User: The target is a DUF3368 domain-containing protein: MESKAVIDIGPVIHLTEIKAITTLRIFNEIITPTEVSKELIRSNIIIPEFIKIISVNSGNKKLIEILANQYSLDMGEAEAIALAKQEKMEYLLTDDLDARIVAKKYSLKVHGTVGILIRAFREGIITKEETIKKLRELASESTLYITKTLIEQAVRAITNYKN

The starting antibody Fv is: VH: QVQLVQSGAEVKKPGSSVKVSCKASGYTFTLGIIHWVRQAPGQGLEWMGIIYSTDGETYYNQRFKGRVTITADESTSTAYMELSSLRSEDTAVYYCARQKQSKLSIMYWGQGTLVTVSS VL: DIVMTQTPLSLSVTPGQPASISCRSSQSVLLGISSNALHWYLQKPGQSPQLLIYKASNRASGVPDRFSGSGSGTDFTLKISRVEAEDVGVYYCMQSKGNSPTFGQGTKLEIK

In silico complex, binder last:
Amino acid sequence: MESKAVIDIGPVIHLTEIKAITTLRIFNEIITPTEVSKELIRSNIIIPEFIKIISVNSGNKKLIEILANQYSLDMGEAEAIALAKQEKMEYLLTDDLDARIVAKKYSLKVHGTVGILIRAFREGIITKEETIKKLRELASESTLYITKTLIEQAVRAITNYKN
Amino acid sequence: QVQLVQSGAEVKKPGSSVKVSCKASGYTFTLGIIHWVRQAPGQGLEWMGIIYSTDGETYYNQRFKGRVTITADESTSTAYMELSSLRSEDTAVYYCARQKQSKLSIMYWGQGTLVTVSS
Amino acid sequence: DIVMTQTPLSLSVTPGQPASISCRSSQSVLLGISSNALHWYLQKPGQSPQLLIYKASNRASGVPDRFSGSGSGTDFTLKISRVEAEDVGVYYCMQSKGNSPTFGQGTKLEIK
Repeated sequence: MESKAVIDIGPVIHLTEIKAITTLRIFNEIITPTEVSKELIRSNIIIPEFIKIISVNSGNKKLIEILANQYSLDMGEAEAIALAKQEKMEYLLTDDLDARIVAKKYSLKVHGTVGILIRAFREGIITKEETIKKLRELASESTLYITKTLIEQAVRAITNYKN
Repeated sequence: QVQLVQSGAEVKKPGSSVKVSCKASGYTFTLGIIHWVRQAPGQGLEWMGIIYSTDGETYYNQRFKGRVTITADESTSTAYMELSSLRSEDTAVYYCARQKQSKLSIMYWGQGTLVTVSS
Repeated sequence: DIVMTQTPLSLSVTPGQPASISCRSSQSVLLGISSNALHWYLQKPGQSPQLLIYKASNRASGVPDRFSGSGSGTDFTLKISRVEAEDVGVYYCMQSKGNSPTFGQGTKLEIK
């Protein structure tokens, strides 16, 4: 089964910041809710054509309210989880820790930007050298708050990967 | 909503240490990314350091090198900041604050803890 | 360390009039093409700081639209189109590039 995902604002921004948006091609279908698209536009980020904007149905508006109020998610995060349930998507792509925890409670698989880069390397979208470069750029050139330990572990895993 | 509740005010002598606690509540069980920021009387905000609660990794403002230790206990949803070798210049309100990664910024602040250092 | 410099340090404004606060960084805080790691906070008297603007131009939830942020790279501006009594406090810019955030000195806003 090919992977299908709902994407939150974080990975779109961070992959754009390091010029690696094409690594999202590891997913056959990527959708995003209306609220995330509005946030991207306000951030002057061009939404790639392969990301489709889908509205959350009125029947899911109560779920969005529960997610925002009970779990303190912002509207984009709440809509992304609700949309994943509505469209029966397997993955949520997000760098937000709160959103990741809640998505797992709703039985969604989660990738952050680091996970997307590693998977893109393993699937042959980007080379070993390019992946290591992008991982380091994620720490130095992006707005993602990330530990040196996580980056170093990822770089080591890529470096040691057998062709 | 996430609420950060800090321990009460403290009065300390020069040369001693202080440990301020910051308990997260009204939310899921993870602390997330916690900053510590202080504000001396009549002064601006000064960033002290950060902890990533998931792996315990810390980063410190070099001004406090060797005097600040930030820790977290996920089982109690509590972060701690310990400042050693206190001086009168360390008299300040100490804030813990939780980052919202989607905003790339500090969004949730504790109420502050006044630490007074005097002989 | 990236040094953040605010001007003015103090501002006295008649209610209903505009206000403008400048923040300059010693290094660019622009990441990638358009992501500025620059944020604005308000600390009202006797309160903890609160987020107003994130990533240079985005209003936080619940912030009135009379607040706006602009700028890129090293030069940033917070504008209040029509100052109200509740806007009294100290305004701080903060950069978040990497794991070493720094704050500006603060701008105290008072009502005449």

Where do they meet?

Model: All structures and binding changes here are computed from predicted interfaces, not measured. Numbering runs sequentially along each chain.

VH CDR-H3 faces an acidic target patch of Asp74, Glu77, Asp96 and Asp98. Both antibody chains surround target Tyr145, and VH CDR-H2 follows the target onward to Thr149.

User: VH Tyr59 in CDR-H2 rests against target Lys148 and hydrogen-bonds to its backbone. True or false: Tyr59 to Arg costs binding.

Model: False; predicted binding is retained, and the start remains the current lead. Arginine hydrogen-bonds to target Tyr145 instead, while VH Ile50 and Tyr52 lose contacts along that loop, so gains and losses may cancel.

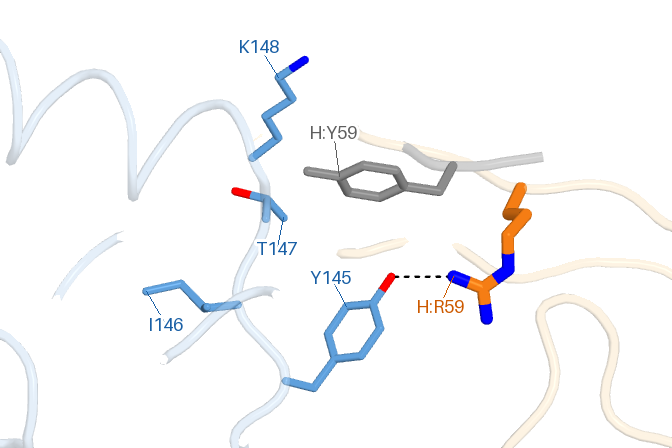
VH Tyr59 (gray) to Arg (orange), with target Tyr145 through Lys148 in blue. In every panel, a dashed line is a polar contact in that particular model; a bond that most other predictions lack is treated as absent in the text.

User: VH Ser102 in CDR-H3 hydrogen-bonds to target Asp74 and Glu77. Is the Ser102 to Arg candidate predicted to bind more strongly?

Model: Yes, it is predicted to bind far more strongly and becomes the current lead. Arginine forms salt bridges with target Asp8, Glu39 and Asp74, and lies against Ile9, Glu77 and Asp96. Its length and positive charge probably engage acidic groups beyond serine's reach.

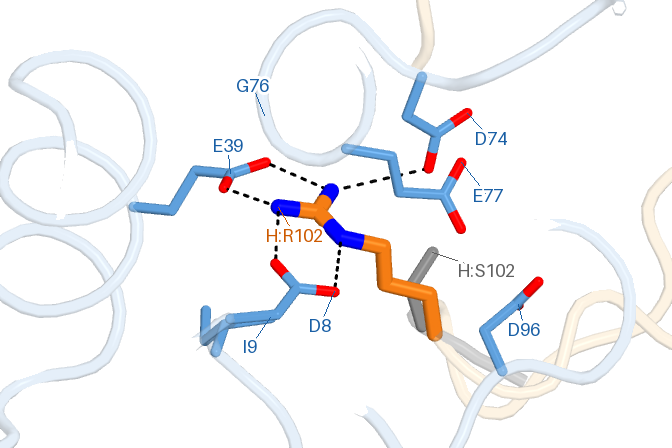
VH Ser102 to Arg, with target Asp8, Ile9, Glu39, Asp74, Glu77 and Asp96.

User: Would you expect VH Arg102 to Gly, at that same salt-bridging position, to help engage the target?

Model: No, it is expected to hinder engagement severely, so arginine stays. This candidate cannot be placed reliably on the target, leaving its contacts unknown. Losing the charged side chain and loosening the loop are plausible causes.

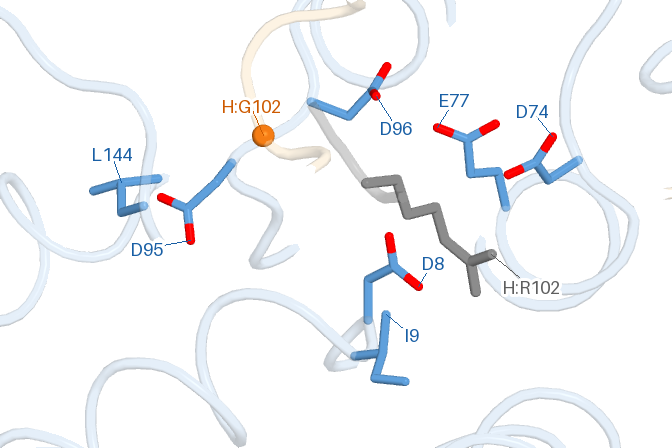
VH Arg102 to Gly, overlaid on the earlier design's pose, with target Asp8, Asp74, Glu77 and Asp96.

User: VL Gly32 in CDR-L1 only grazes target Glu17 and Glu141. Does Gly32 to Glu make the binder less effective?

Model: Yes, it is predicted to be less effective, so glycine stays. The glutamate presses against target Glu17 and approaches Glu141, suggesting repulsion between negative charges.

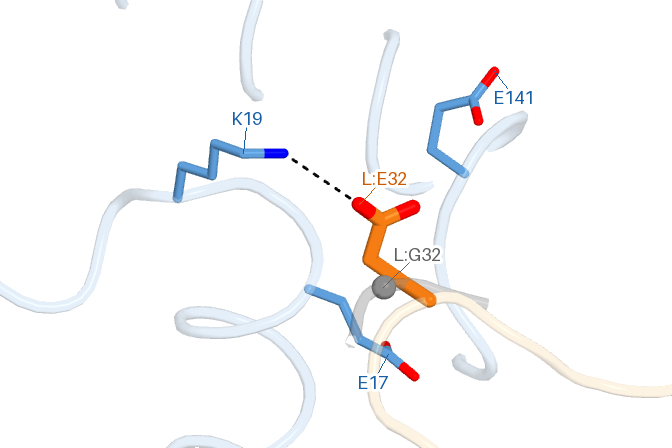
VL Gly32 to Glu, with target Glu17, Lys19 and Glu141.

User: In the current lead, VL Ser35 of CDR-L1 hydrogen-bonds to target Glu17 and touches Thr143. True or false: Ser35 to Arg costs binding.

Model: True, predicted binding drops, and the swap is set aside. Arginine makes a salt bridge with target Glu17, touches Ile13 and hydrogen-bonds to Thr143, but VH Arg102 loses its contacts with target Asp96. The added bulk may disturb the surrounding fit.

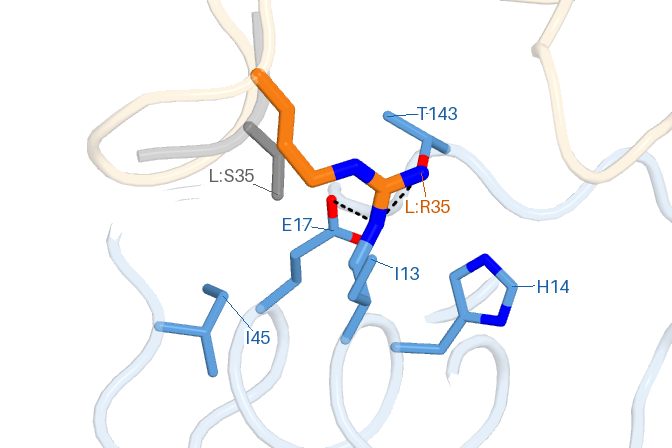
VL Ser35 to Arg, with target Ile13, Glu17 and Thr143.

User: Is VL Ser35 to Lys, replacing that same serine, predicted to bind more strongly?

Model: No, modelled binding is far weaker, so serine stays. Lysine touches target Ile13 and hydrogen-bonds to His14 and Thr143, but the bond to Glu17 disappears, as do some VH CDR-H2 contacts. Both long, positive replacements fare worse, suggesting that small size matters more here than complementary charge.

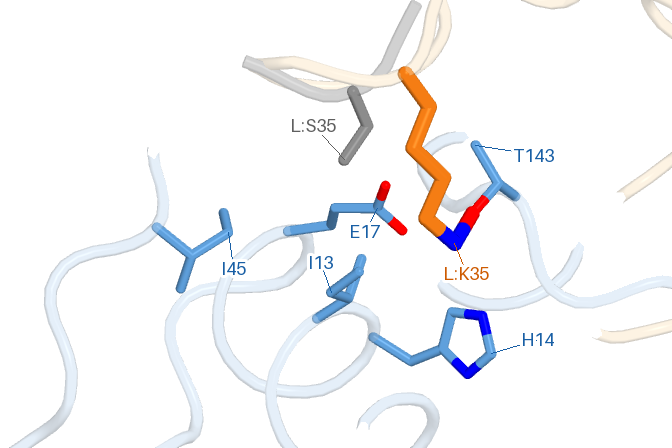
VL Ser35 to Lys, with target Ile13, His14, Glu17 and Thr143.

User: VH Gln99 in CDR-H3 lies against target Tyr145. Would you expect Gln99 to Leu to help?

Model: Yes, it is predicted to help greatly, and it joins VH Arg102 in the current lead. Leucine keeps the contact with target Tyr145, which VH Leu104 now also touches, and VH Gln101 gains a hydrogen bond to the backbone of target Thr143. Although some other contacts lapse, a nonpolar side chain probably suits the tyrosine ring better than an amide does.

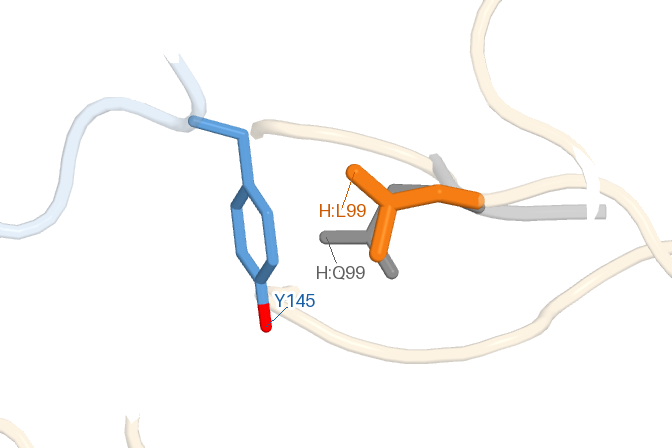
VH Gln99 to Leu, with target Tyr145.

User: True or false: VH Leu99 to Phe, beside that same target tyrosine, costs binding.

Model: False; computed binding is about the same, and leucine stays. Phenylalanine also contacts target Tyr145, while VH Ile33 and Gln101 stop packing against it. Either hydrophobic residue seems to serve, with no evident benefit from the larger ring.

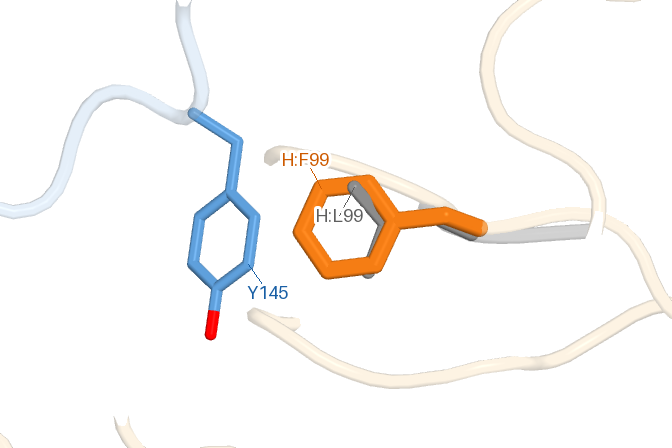
VH Leu99 to Phe, with target Tyr145.

User: VH Glu57 in CDR-H2 touches target Thr147 and hydrogen-bonds to Thr149. Is Glu57 to Asp predicted to bind more strongly?

Model: No, it is predicted to bind more weakly, so glutamate stays. Aspartate keeps both contacts and adds a hydrogen bond to the backbone of target Thr149, so the contacts do not explain the decline.

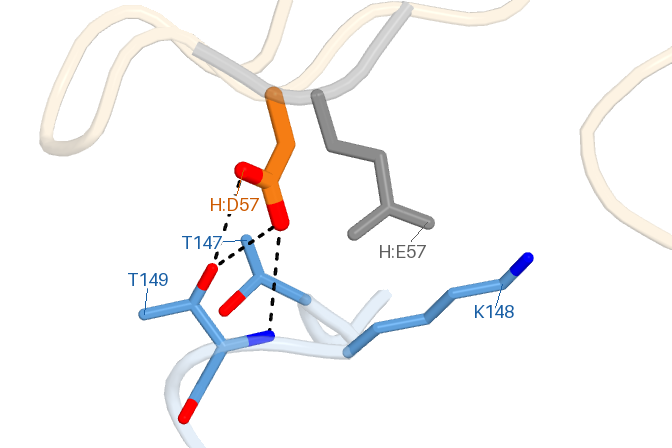
VH Glu57 to Asp, with target Thr147, Lys148 and Thr149.

User: VL Leu31 in CDR-L1 rests on target Thr143. Would you expect Leu31 to Trp to help engagement?

Model: Yes, it is expected to help, and this candidate becomes the current lead. Tryptophan spans target Thr143 and Tyr145, and VL Ser96 gains a hydrogen bond to that tyrosine, though VH Ile33 and Gln101 no longer pack against it. The broad indole ring probably covers this target loop more fully.

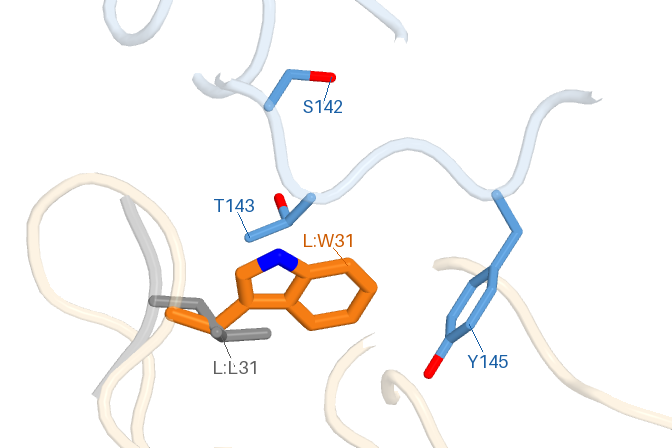
VL Leu31 to Trp, with target Ser142, Thr143 and Tyr145.

User: VH Lys100 in CDR-H3 forms salt bridges with target Glu77, Asp96 and Asp98. Does Lys100 to Val render the binder less effective?

Model: No, it is modelled as about equally effective, and the current lead keeps lysine. Valine only brushes target Asp96, but VH Arg102 picks up salt bridges to target Glu77 and Asp96, which may compensate.

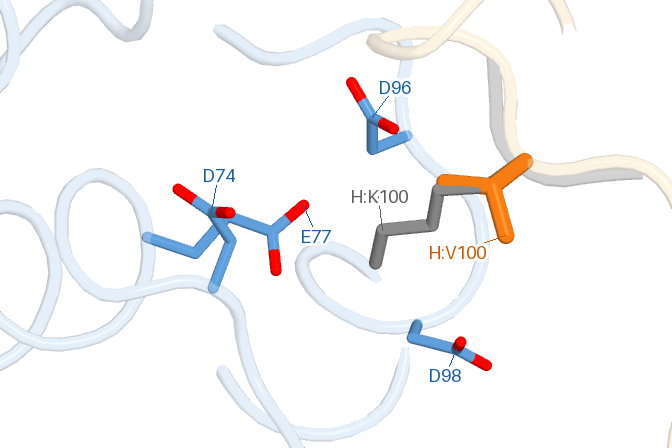
VH Lys100 to Val, with target Asp74, Glu77, Asp96 and Asp98.

User: VH Thr28 in CDR-H1 touches target Ile101. True or false: Thr28 to Tyr costs binding.

Model: False; predicted binding holds about level, and threonine stays. Tyrosine keeps that contact and also reaches target Tyr71 and Lys105. Extra packing in this area apparently adds little.

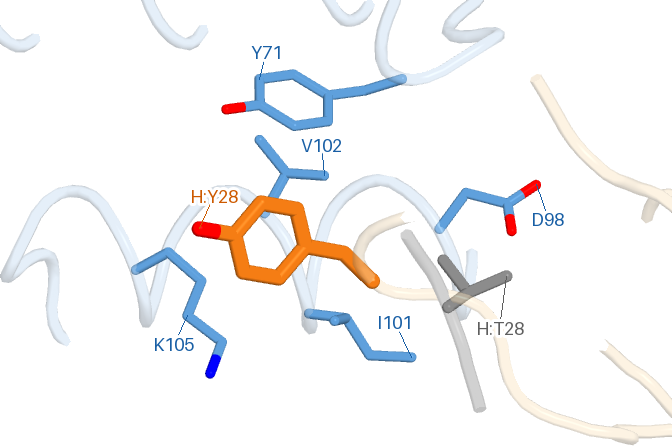
VH Thr28 to Tyr, with target Tyr71, Ile101 and Lys105.

User: VH Lys103 in CDR-H3 makes a salt bridge with target Asp74. Is Lys103 to Asp predicted to bind more strongly?

Model: No, computed binding is weaker, so lysine stays. Aspartate puts a negative charge beside target Asp74, probably turning attraction into repulsion. VH Lys100 also trades its bridge to target Glu77 for one to Asp74.

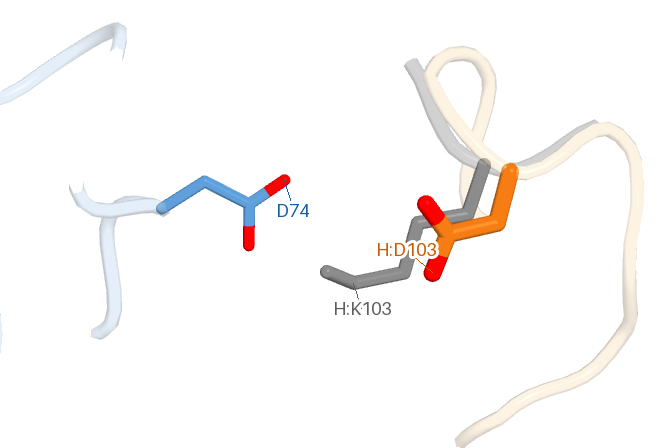
VH Lys103 to Asp, with target Asp74.

User: VL Asn58 in CDR-L2 scarcely reaches target Arg42. Would you expect Asn58 to Asp to help?

Model: No, predicted engagement is essentially unaffected, and asparagine stays. Aspartate does form a salt bridge with target Arg42, but the cost of drawing charged groups away from water may offset it.

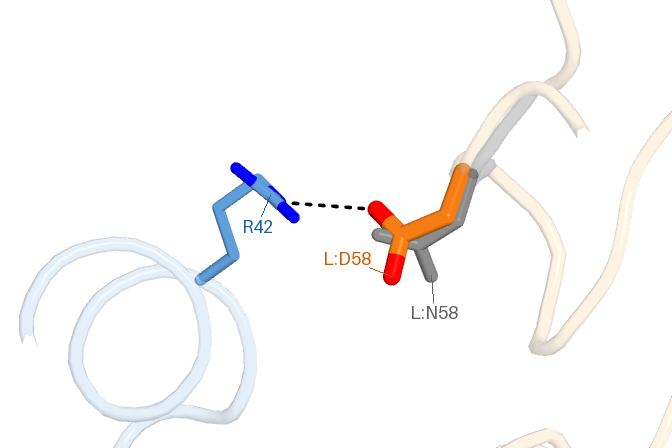
VL Asn58 to Asp, with target Arg42.

User: VH Tyr27 in CDR-H1 sits against target Gln70 and Tyr71. Does Tyr27 to Trp make the binder less effective?

Model: No, it is predicted to be similarly effective, and the current lead stands. Tryptophan leaves target Gln70, hydrogen-bonds to the backbone of Tyr71, and touches Tyr71, Asp98, Ile101 and Val102. As at VH position 28, a wider footprint seems to bring little.

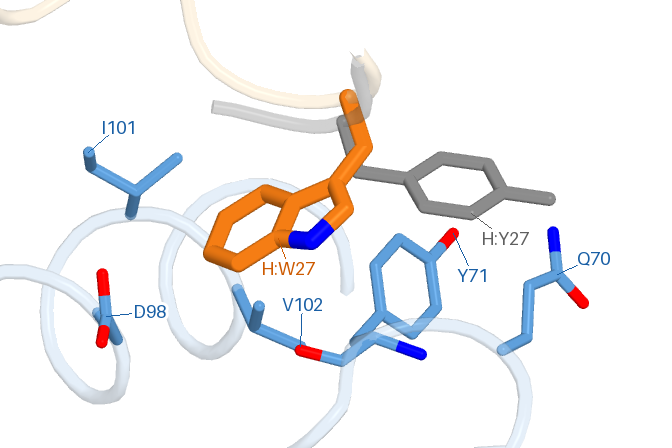
VH Tyr27 to Trp, with target Gln70, Tyr71, Asp98, Ile101 and Val102.

User: Which candidate ranks highest overall?

Model: The one combining VH Ser102 to Arg, VH Gln99 to Leu and VL Leu31 to Trp. It is predicted to bind far better than the start, with a confidently modelled interface.

Its sequence is: VH: QVQLVQSGAEVKKPGSSVKVSCKASGYTFTLGIIHWVRQAPGQGLEWMGIIYSTDGETYYNQRFKGRVTITADESTSTAYMELSSLRSEDTAVYYCARLKQRKLSIMYWGQGTLVTVSS VL: DIVMTQTPLSLSVTPGQPASISCRSSQSVLWGISSNALHWYLQKPGQSPQLLIYKASNRASGVPDRFSGSGSGTDFTLKISRVEAEDVGVYYCMQSKGNSPTFGQGTKLEIK

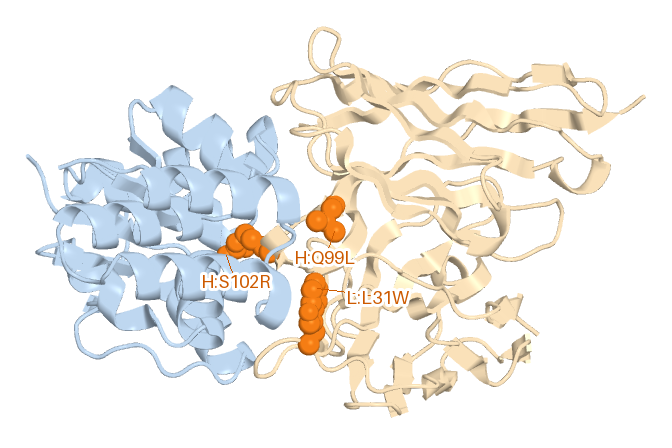
The whole final complex, with the target pale blue, the binder pale orange and side chains that differ from the start as orange spheres.

User: What does this target want from a binder?

Model: The predictions favor positive charge facing the target's acidic patch, especially the long arginine at VH 102, supported by lysine at VH 103. Around target Tyr145 they favor hydrophobic packing, from leucine or phenylalanine at VH 99 and tryptophan at VL 31. They also prefer the small serine at VL 35, and glutamate over aspartate at VH 57.

They disfavor glycine at VH 102, acidic residues at VL 32 or VH 103, and long, positive side chains at VL 35. More contacts alone are not enough: larger aromatics in VH CDR-H1 and a salt bridge from VL 58 leave predicted binding about where it is.